Minibinder design against a ThiS family protein

The target is a ThiS family protein from Chloroflexota.

Target sequence: MKVTVELTGAARAHAGVKTLSLDLPDTATYRDIVRELAKHFPQLVGWLIAPDGESFLSSNMLVINGDLATPVMVLDENPADGEHLILMSVITGG

Starting binder sequence: SEAEERAYFEEFLSLARRVLKGANKEQAEHLLALLNELVENHPEVKSVPGYKEVYDAVKRRAAQ

Modelled complex:
Amino acid sequence: MKVTVELTGAARAHAGVKTLSLDLPDTATYRDIVRELAKHFPQLVGWLIAPDGESFLSSNMLVINGDLATPVMVLDENPADGEHLILMSVITGG
Amino acid sequence: SEAEERAYFEEFLSLARRVLKGANKEQAEHLLALLNELVENHPEVKSVPGYKEVYDAVKRRAAQ
Repeated sequence: MKVTVELTGAARAHAGVKTLSLDLPDTATYRDIVRELAKHFPQLVGWLIAPDGESFLSSNMLVINGDLATPVMVLDENPADGEHLILMSVITGG
Repeated sequence: SEAEERAYFEEFLSLARRVLKGANKEQAEHLLALLNELVENHPEVKSVPGYKEVYDAVKRRAAQ
């Protein structure tokens, strides 16, 4: 499946990209998306991504297909093909 | 930069406004908590055009 992750503001500046297209197994979960982000952008760990690399920090705005999501509630769910995630930190510094 | 930070705040407020259109009470409460945390970390966001409109709208939805 393909998932698009939009990084905003400081995350975009640190990552060097606004969007990332991920090609994942059809069995993947949102936690697998977090792992891929941590792999591609280790500099996001500790402020957008939890220190263990396994979840989005709850202080971030996570928007899945236009809907506000609660990270802890969705992490082990499966995204659909073509989903669009927007990730915004309430903290702009690195 | 300061210009990048202001653009980020404007983007945050714009996204919050979009999210609010479909938000139920619980999502609005969540969004309000995020806005409060943003202000706590970056008090200057309160001077960004549109901040008060977004904050008041989210607060109203959360108070339903």

All structures and binding changes here are computed predictions, not measurements.

1. Gln27Leu replaces a glutamine in the binder's helix 2 that hydrogen-bonds to the backbone of target Leu68. Against the target, this form is predicted to perform worse than the starting design, which remains the current lead. The variant cannot be placed reliably on the target, but a leucine side chain cannot make that bond, which may explain the loss.

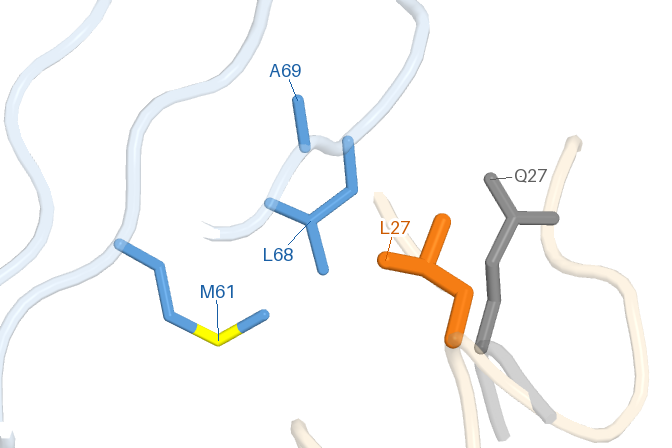
Gln27Leu near target Met61, Leu68 and Ala69, with the old side chain gray, the new one orange and target residues blue. In every panel, a dashed line is a polar contact in that particular model; only those that persist from model to model count as bonds in the text.

2. Leu34Lys+Glu37Pro+Asn41Tyr alters helix 2, where Leu34 touches target Ser59, Met61 and Val90, Glu37 touches target Ser59 and Val90, and Asn41 grazes target Val90 and Ile91. The binder bearing these edits is expected to stick less well than the current lead. Its placement is uncertain. A charge beside nonpolar residues and a proline within a helix are both plausible causes.

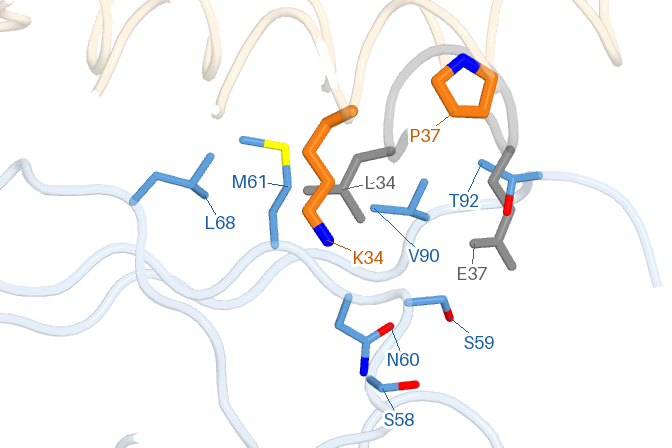
Leu34Lys and Glu37Pro near target Ser59, Met61 and Val90.

3. Leu15Phe+Gln27Arg changes a helix 1 leucine nestled among target Met61, Val63, Ile86 and Met88, and the glutamine bonded to target Leu68. Under these edits, predicted affinity goes down. No dependable binding geometry emerges. Phenylalanine may crowd the hydrophobic patch, or the binder may again miss its glutamine.

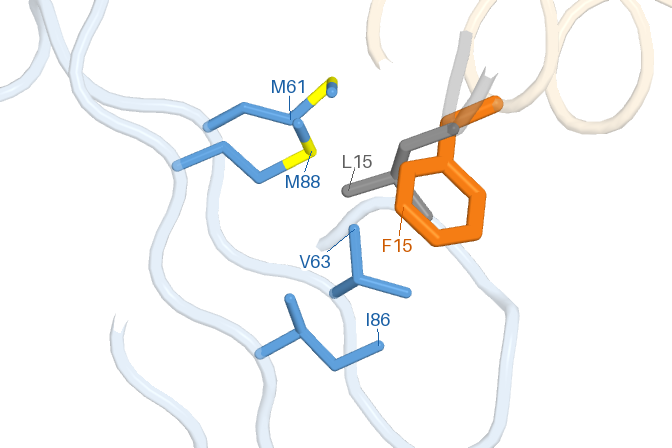
Leu15Phe among target Met61, Val63, Ile86 and Met88.

4. Tyr8His replaces a helix 1 tyrosine that lies against target Gly9, Met88 and Thr92 and hydrogen-bonds to the target's Ser89 backbone. The Tyr8His form is predicted to perform better than the current lead and takes its place. Histidine keeps those contacts and adds backbone bonds to target Ala10 and Val90, although binder Glu11 loses touch with target Thr8 and Met88. A smaller, polar ring probably suits this stretch of exposed backbone.

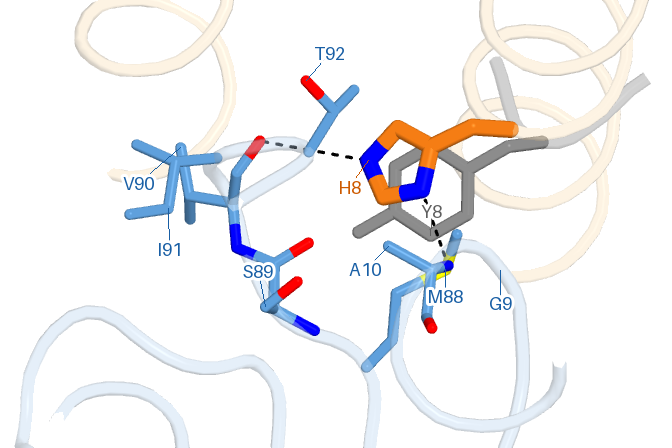
Tyr8His near target Gly9, Ala10, Ser89 and Val90.

5. Glu37Val changes a helix 2 glutamate that now touches target Val90. The binder bearing it is expected to stick about as well as the current lead, and the edit is not kept. Valine retains that contact, while binder Leu31 loses target Met61. The charge at position 37 seems to matter little.

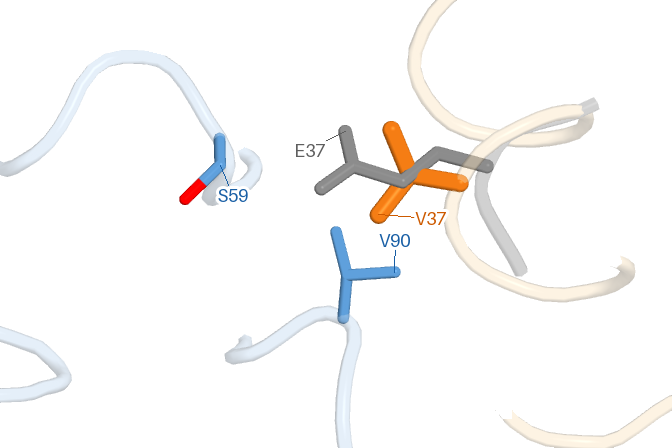
Glu37Val beside target Ser59 and Val90.

6. Val19Phe+Leu31Phe+His42Asn spans both helices and a loop. Binder Val19 touches target Val63 and Leu68, binder Leu31 touches target Met61, and the loop's His42 hydrogen-bonds to the backbone of target Thr92. Under these edits, computed affinity falls. The new Phe19 also reaches target Gly66 and Ile86, and Phe31 keeps its predecessor's contact, but Asn42 loses the bond and binder Leu15 parts from target Met61 and Val63. Crowding by the rings or a looser loop could be responsible.

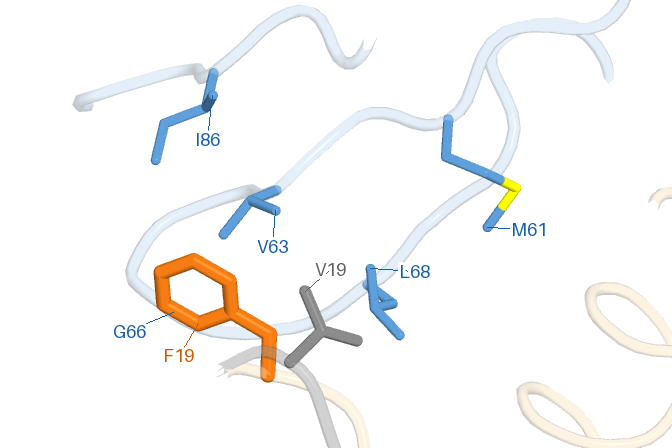
Val19Phe near target Val63, Gly66, Leu68 and Ile86.

7. His8Met+Phe12Leu replaces the histidine bonded to target Ala10, Ser89 and Val90, and a helix 1 ring resting on target Met61, Met88 and Val90. This form is predicted to perform worse than the current lead. Binder Met8 touches target Gly9 and Ala10 without hydrogen bonds, and binder Leu12 no longer reaches target Met61. Either loss may contribute.

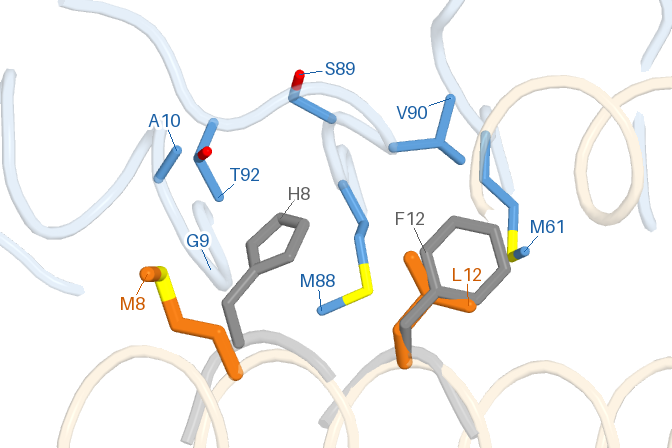
His8Met and Phe12Leu near target Gly9, Ala10, Met61 and Met88.

8. Phe12Trp enlarges that same ring next to target Met61, Met88 and Val90. The binder bearing Phe12Trp is expected to stick better and becomes the current lead. Tryptophan lies against both methionines, binder Phe9 gains target Thr92, and binder Glu11 regains target Thr8 and Met88, though some other contacts with target Met88 and Val90 lapse. The broad indole likely covers the flexible methionines more fully.

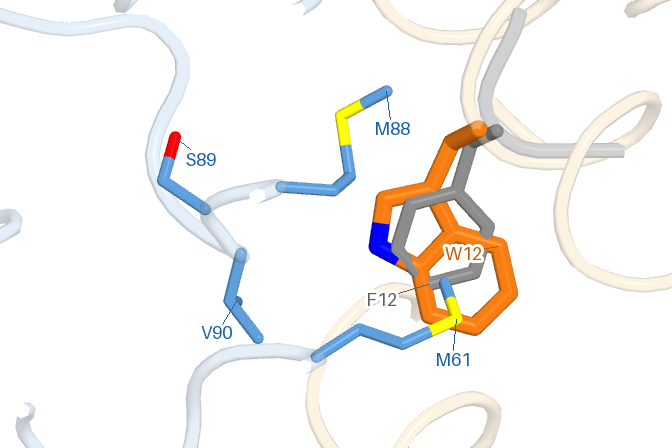
Phe12Trp beside target Met61, Met88, Ser89 and Val90.

9. His8Phe+His30Phe replaces His8, now bonded to the backbone of target Ala10 and Ser89, and His30 in helix 2, which touches target Leu68 and Thr70. Under this pair, predicted affinity goes down. Binder Phe8 meets target Gly9, Met88, Ile91 and Thr92 without hydrogen bonds, while binder Phe30 adds target Pro71. Lost polarity at position 8 is a likely cause, though the edits are not separated.

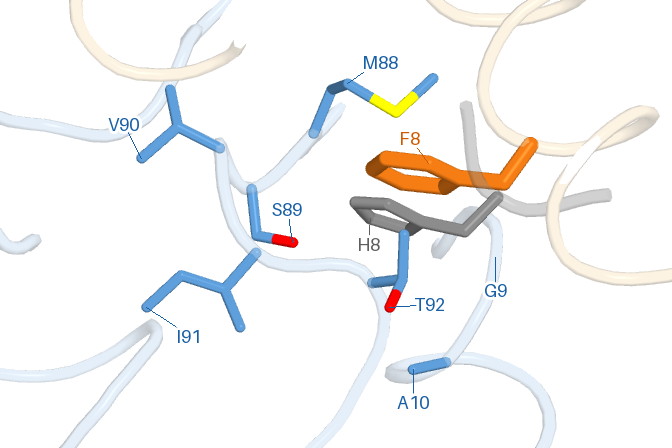
His8Phe near target Gly9, Met88, Ile91 and Thr92.

10. His8Tyr+Arg18Leu+His30Leu changes the same two histidines, along with a helix 1 arginine that only brushes target Ile86. This form is predicted to perform far worse than the current lead. Binder Tyr8 bonds to target Ser89 but not Ala10, binder Leu18 has no stable contact, and binder Leu30 keeps target Leu68 and Thr70. Contacts elsewhere with target Val90 and Thr92 disappear. Tyrosine probably contributes, given variant 4, but may not explain the whole drop.

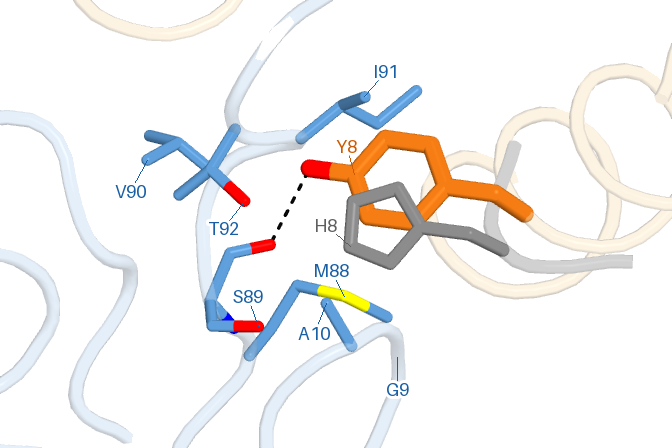
His8Tyr near target Ala10, Met88, Ser89 and Val90.

11. Glu11Leu removes a helix 1 glutamate that forms a salt bridge with target Arg12, hydrogen-bonds to the target's Gly9 backbone and touches target Thr8 and Met88. The binder bearing it is expected to stick less well than the current lead. Leucine merely skims this surface, suggesting that the site needs the carboxylate's charge and hydrogen bonding.

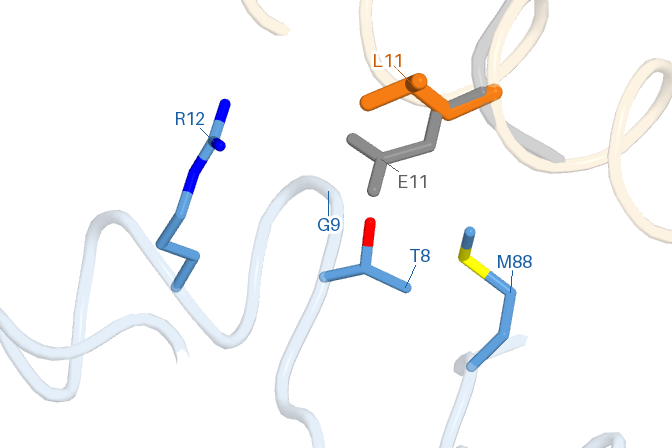
Glu11Leu near target Thr8, Gly9, Arg12 and Met88.

12. His8Gln+Asn41Asp changes the histidine bonded to target Ala10 and Ser89, and a helix 2 asparagine now touching target Val90. Under these edits, computed affinity holds roughly steady, and the current lead stays. Binder Gln8 touches target Gly9 and Ala10 without those bonds, and binder Asp41 makes no lasting contact. The contacts do not explain the tie, but modest size and polarity at position 8 may matter more than any particular bond.

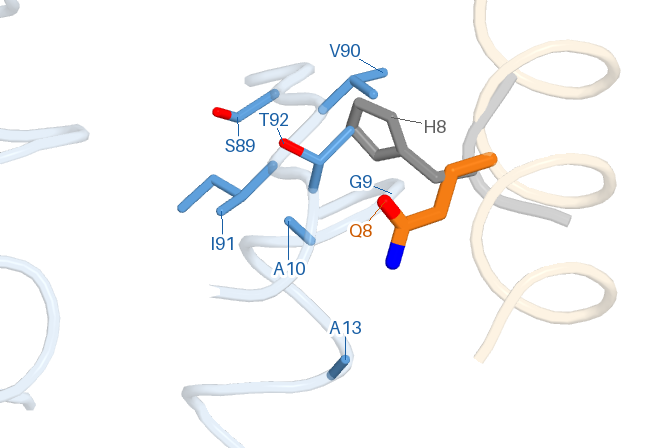
His8Gln near target Gly9, Ala10 and Ser89.

13. His8Phe+His30Glu again replaces the histidine bonded to target Ala10 and Ser89 and the one touching target Leu68 and Thr70. This form is predicted to perform worse than the current lead. Binder Glu30 hydrogen-bonds to target Thr70 and new backbone bonds appear elsewhere, but binder Phe8 makes none. The nonpolar ring, shared with variant 9, is the likelier liability.

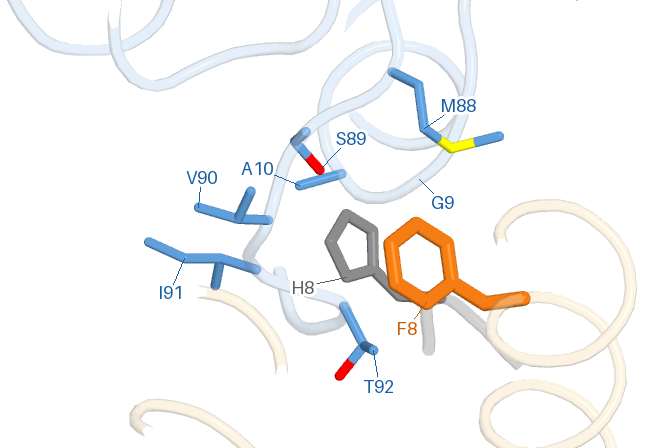
His8Phe near target Gly9, Ala10, Met88 and Ser89.

14. His42Tyr+Pro49Glu changes two binder loop residues: His42 now touches target Ile91, and Pro49 has no consistent contact. The binder bearing both is expected to stick better and becomes the current lead. Tyrosine lies along target Ile91 and Thr92 and hydrogen-bonds to the latter's backbone, while binder Glu49 stays unengaged. Tyrosine's longer reach may help, though an indirect effect of removing the proline is also possible.

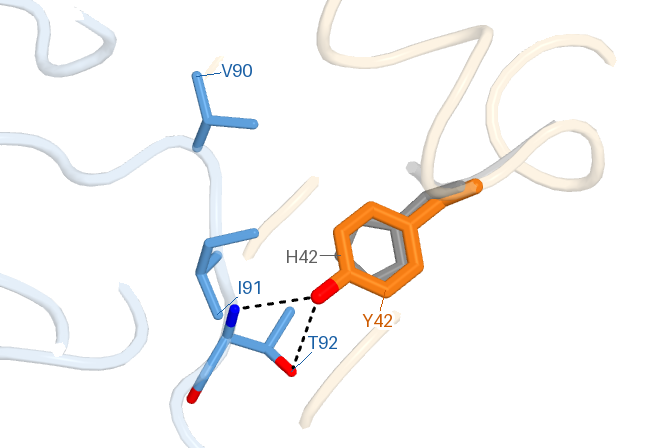
His42Tyr beside target Val90, Ile91 and Thr92.

15. Glu4Ala+His30Tyr+Glu37Gln changes a helix 1 glutamate with no stable contact, the histidine against target Leu68 and Thr70, and a glutamate now touching target Ser59. Under these edits, predicted affinity goes up, and all three enter the current lead. Binder Tyr30 hydrogen-bonds to the backbone of target Ser58 and Asn60 and still touches target Leu68. Binder Ala4 remains uninvolved, and binder Gln37 makes only glancing contact. The new bonds may help, as may the reduced negative charge.

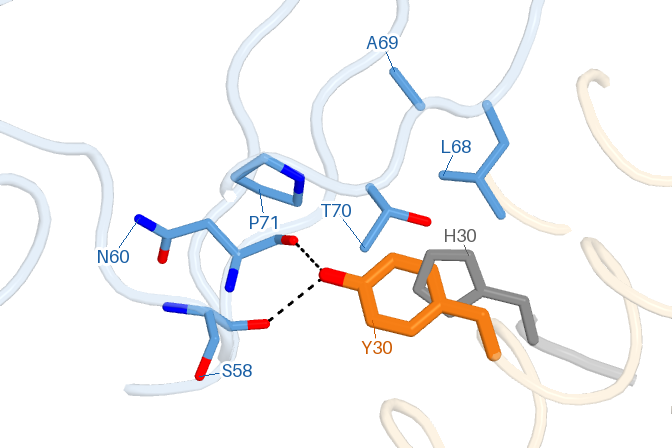
His30Tyr near target Ser58, Asn60, Leu68 and Thr70.

16. Ala16Tyr replaces a helix 1 alanine in faint contact with target Met61. Against the target, this form is predicted to perform far worse than the current lead. The complex is too uncertain to assign new contacts. There is probably no room for a large ring so close to binder Trp12 and Leu15.

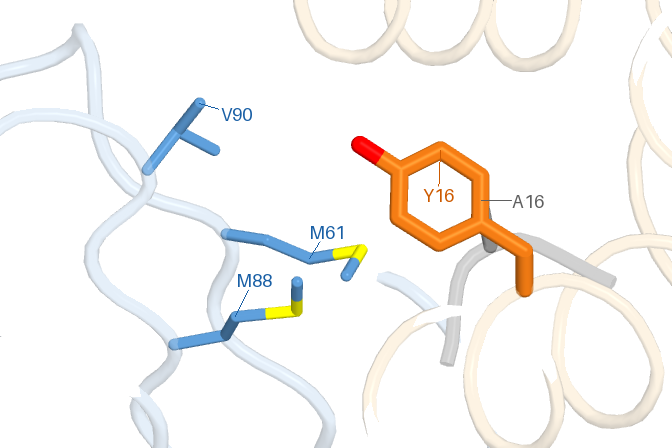
Ala16Tyr near target Met61, Met88 and Val90.

17. Glu11Leu recurs on the current lead, where the glutamate still pairs with target Arg12 and bonds to the target's Gly9 backbone. The binder bearing it is expected to stick far less well. Leucine again only grazes target Thr8, Gly9 and Met88, and no other contacts change, which points to the lost polar interactions as the cause.

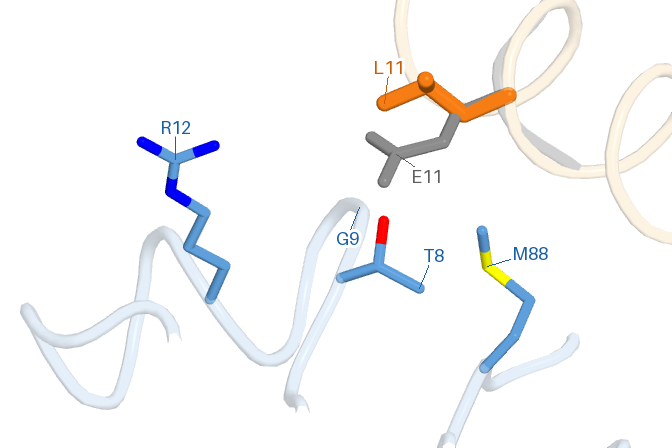
Glu11Leu beside target Thr8, Gly9, Arg12 and Met88.

18. Tyr30Glu replaces the helix 2 tyrosine that bonds to target Ser58 and Asn60 and touches target Leu68. Under Tyr30Glu, computed affinity holds about steady, and the current lead is retained. Glutamate touches target Leu68 and Thr70 and hydrogen-bonds to the threonine. One polar arrangement apparently substitutes for the other.

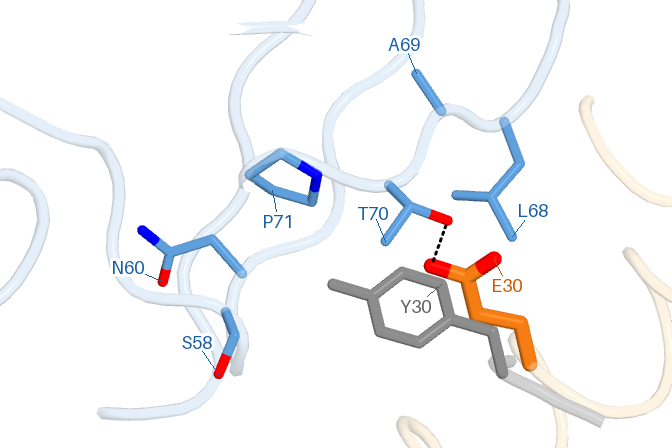
Tyr30Glu near target Ser58, Asn60, Leu68 and Thr70.

The best design overall is variant 15, which carries Glu4Ala+Tyr8His+Phe12Trp+His30Tyr+Glu37Gln+His42Tyr+Pro49Glu. It is predicted to bind far better than the starting design, and its interface is modelled with confidence.

Final binder sequence: SEAAERAHFEEWLSLARRVLKGANKEQAEYLLALLNQLVENYPEVKSVEGYKEVYDAVKRRAAQ

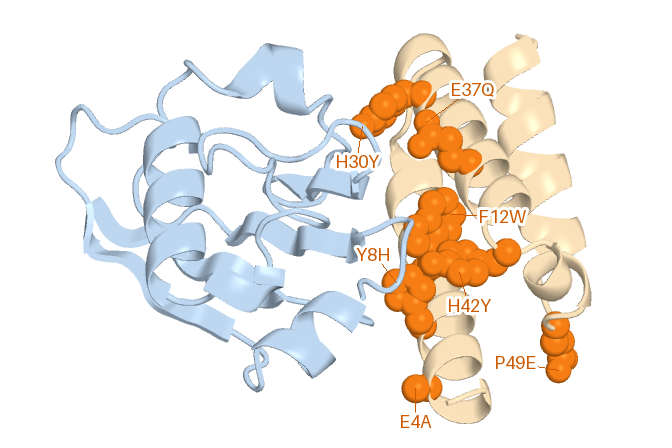
The final complex, with the target pale blue, the binder pale orange and side chains that differ from the start as orange spheres.

The predictions favor a hydrophobic center with polar anchors around it. Binder Trp12, Leu15, Val19, Leu31, Leu34 and Leu38 cover the target's Met61, Val63, Leu68, Ile86, Met88 and Val90. Position 12 benefits from a large aromatic side chain, while the others are aliphatic in the best design.

Around that center, the predictions favor glutamate at binder position 11, facing target Arg12, and glutamine at 27, bonding to the target's Leu68 backbone. Position 8 appears to suit a compact polar residue, histidine or possibly glutamine. Position 30 accepts tyrosine or glutamate, both of which hydrogen-bond to the target. Tyrosine at 42 looks useful against target Ile91 and Thr92, though it is never tested alone.

The clearest things to avoid are leucine at binder positions 11 and 27 and a bulky residue such as tyrosine at 16. Less certainly, because they come only in combinations, the predictions also disfavor nonpolar side chains at 8, leucine at 12, phenylalanine at 15, 19 or 31, lysine at 34 and proline at 37.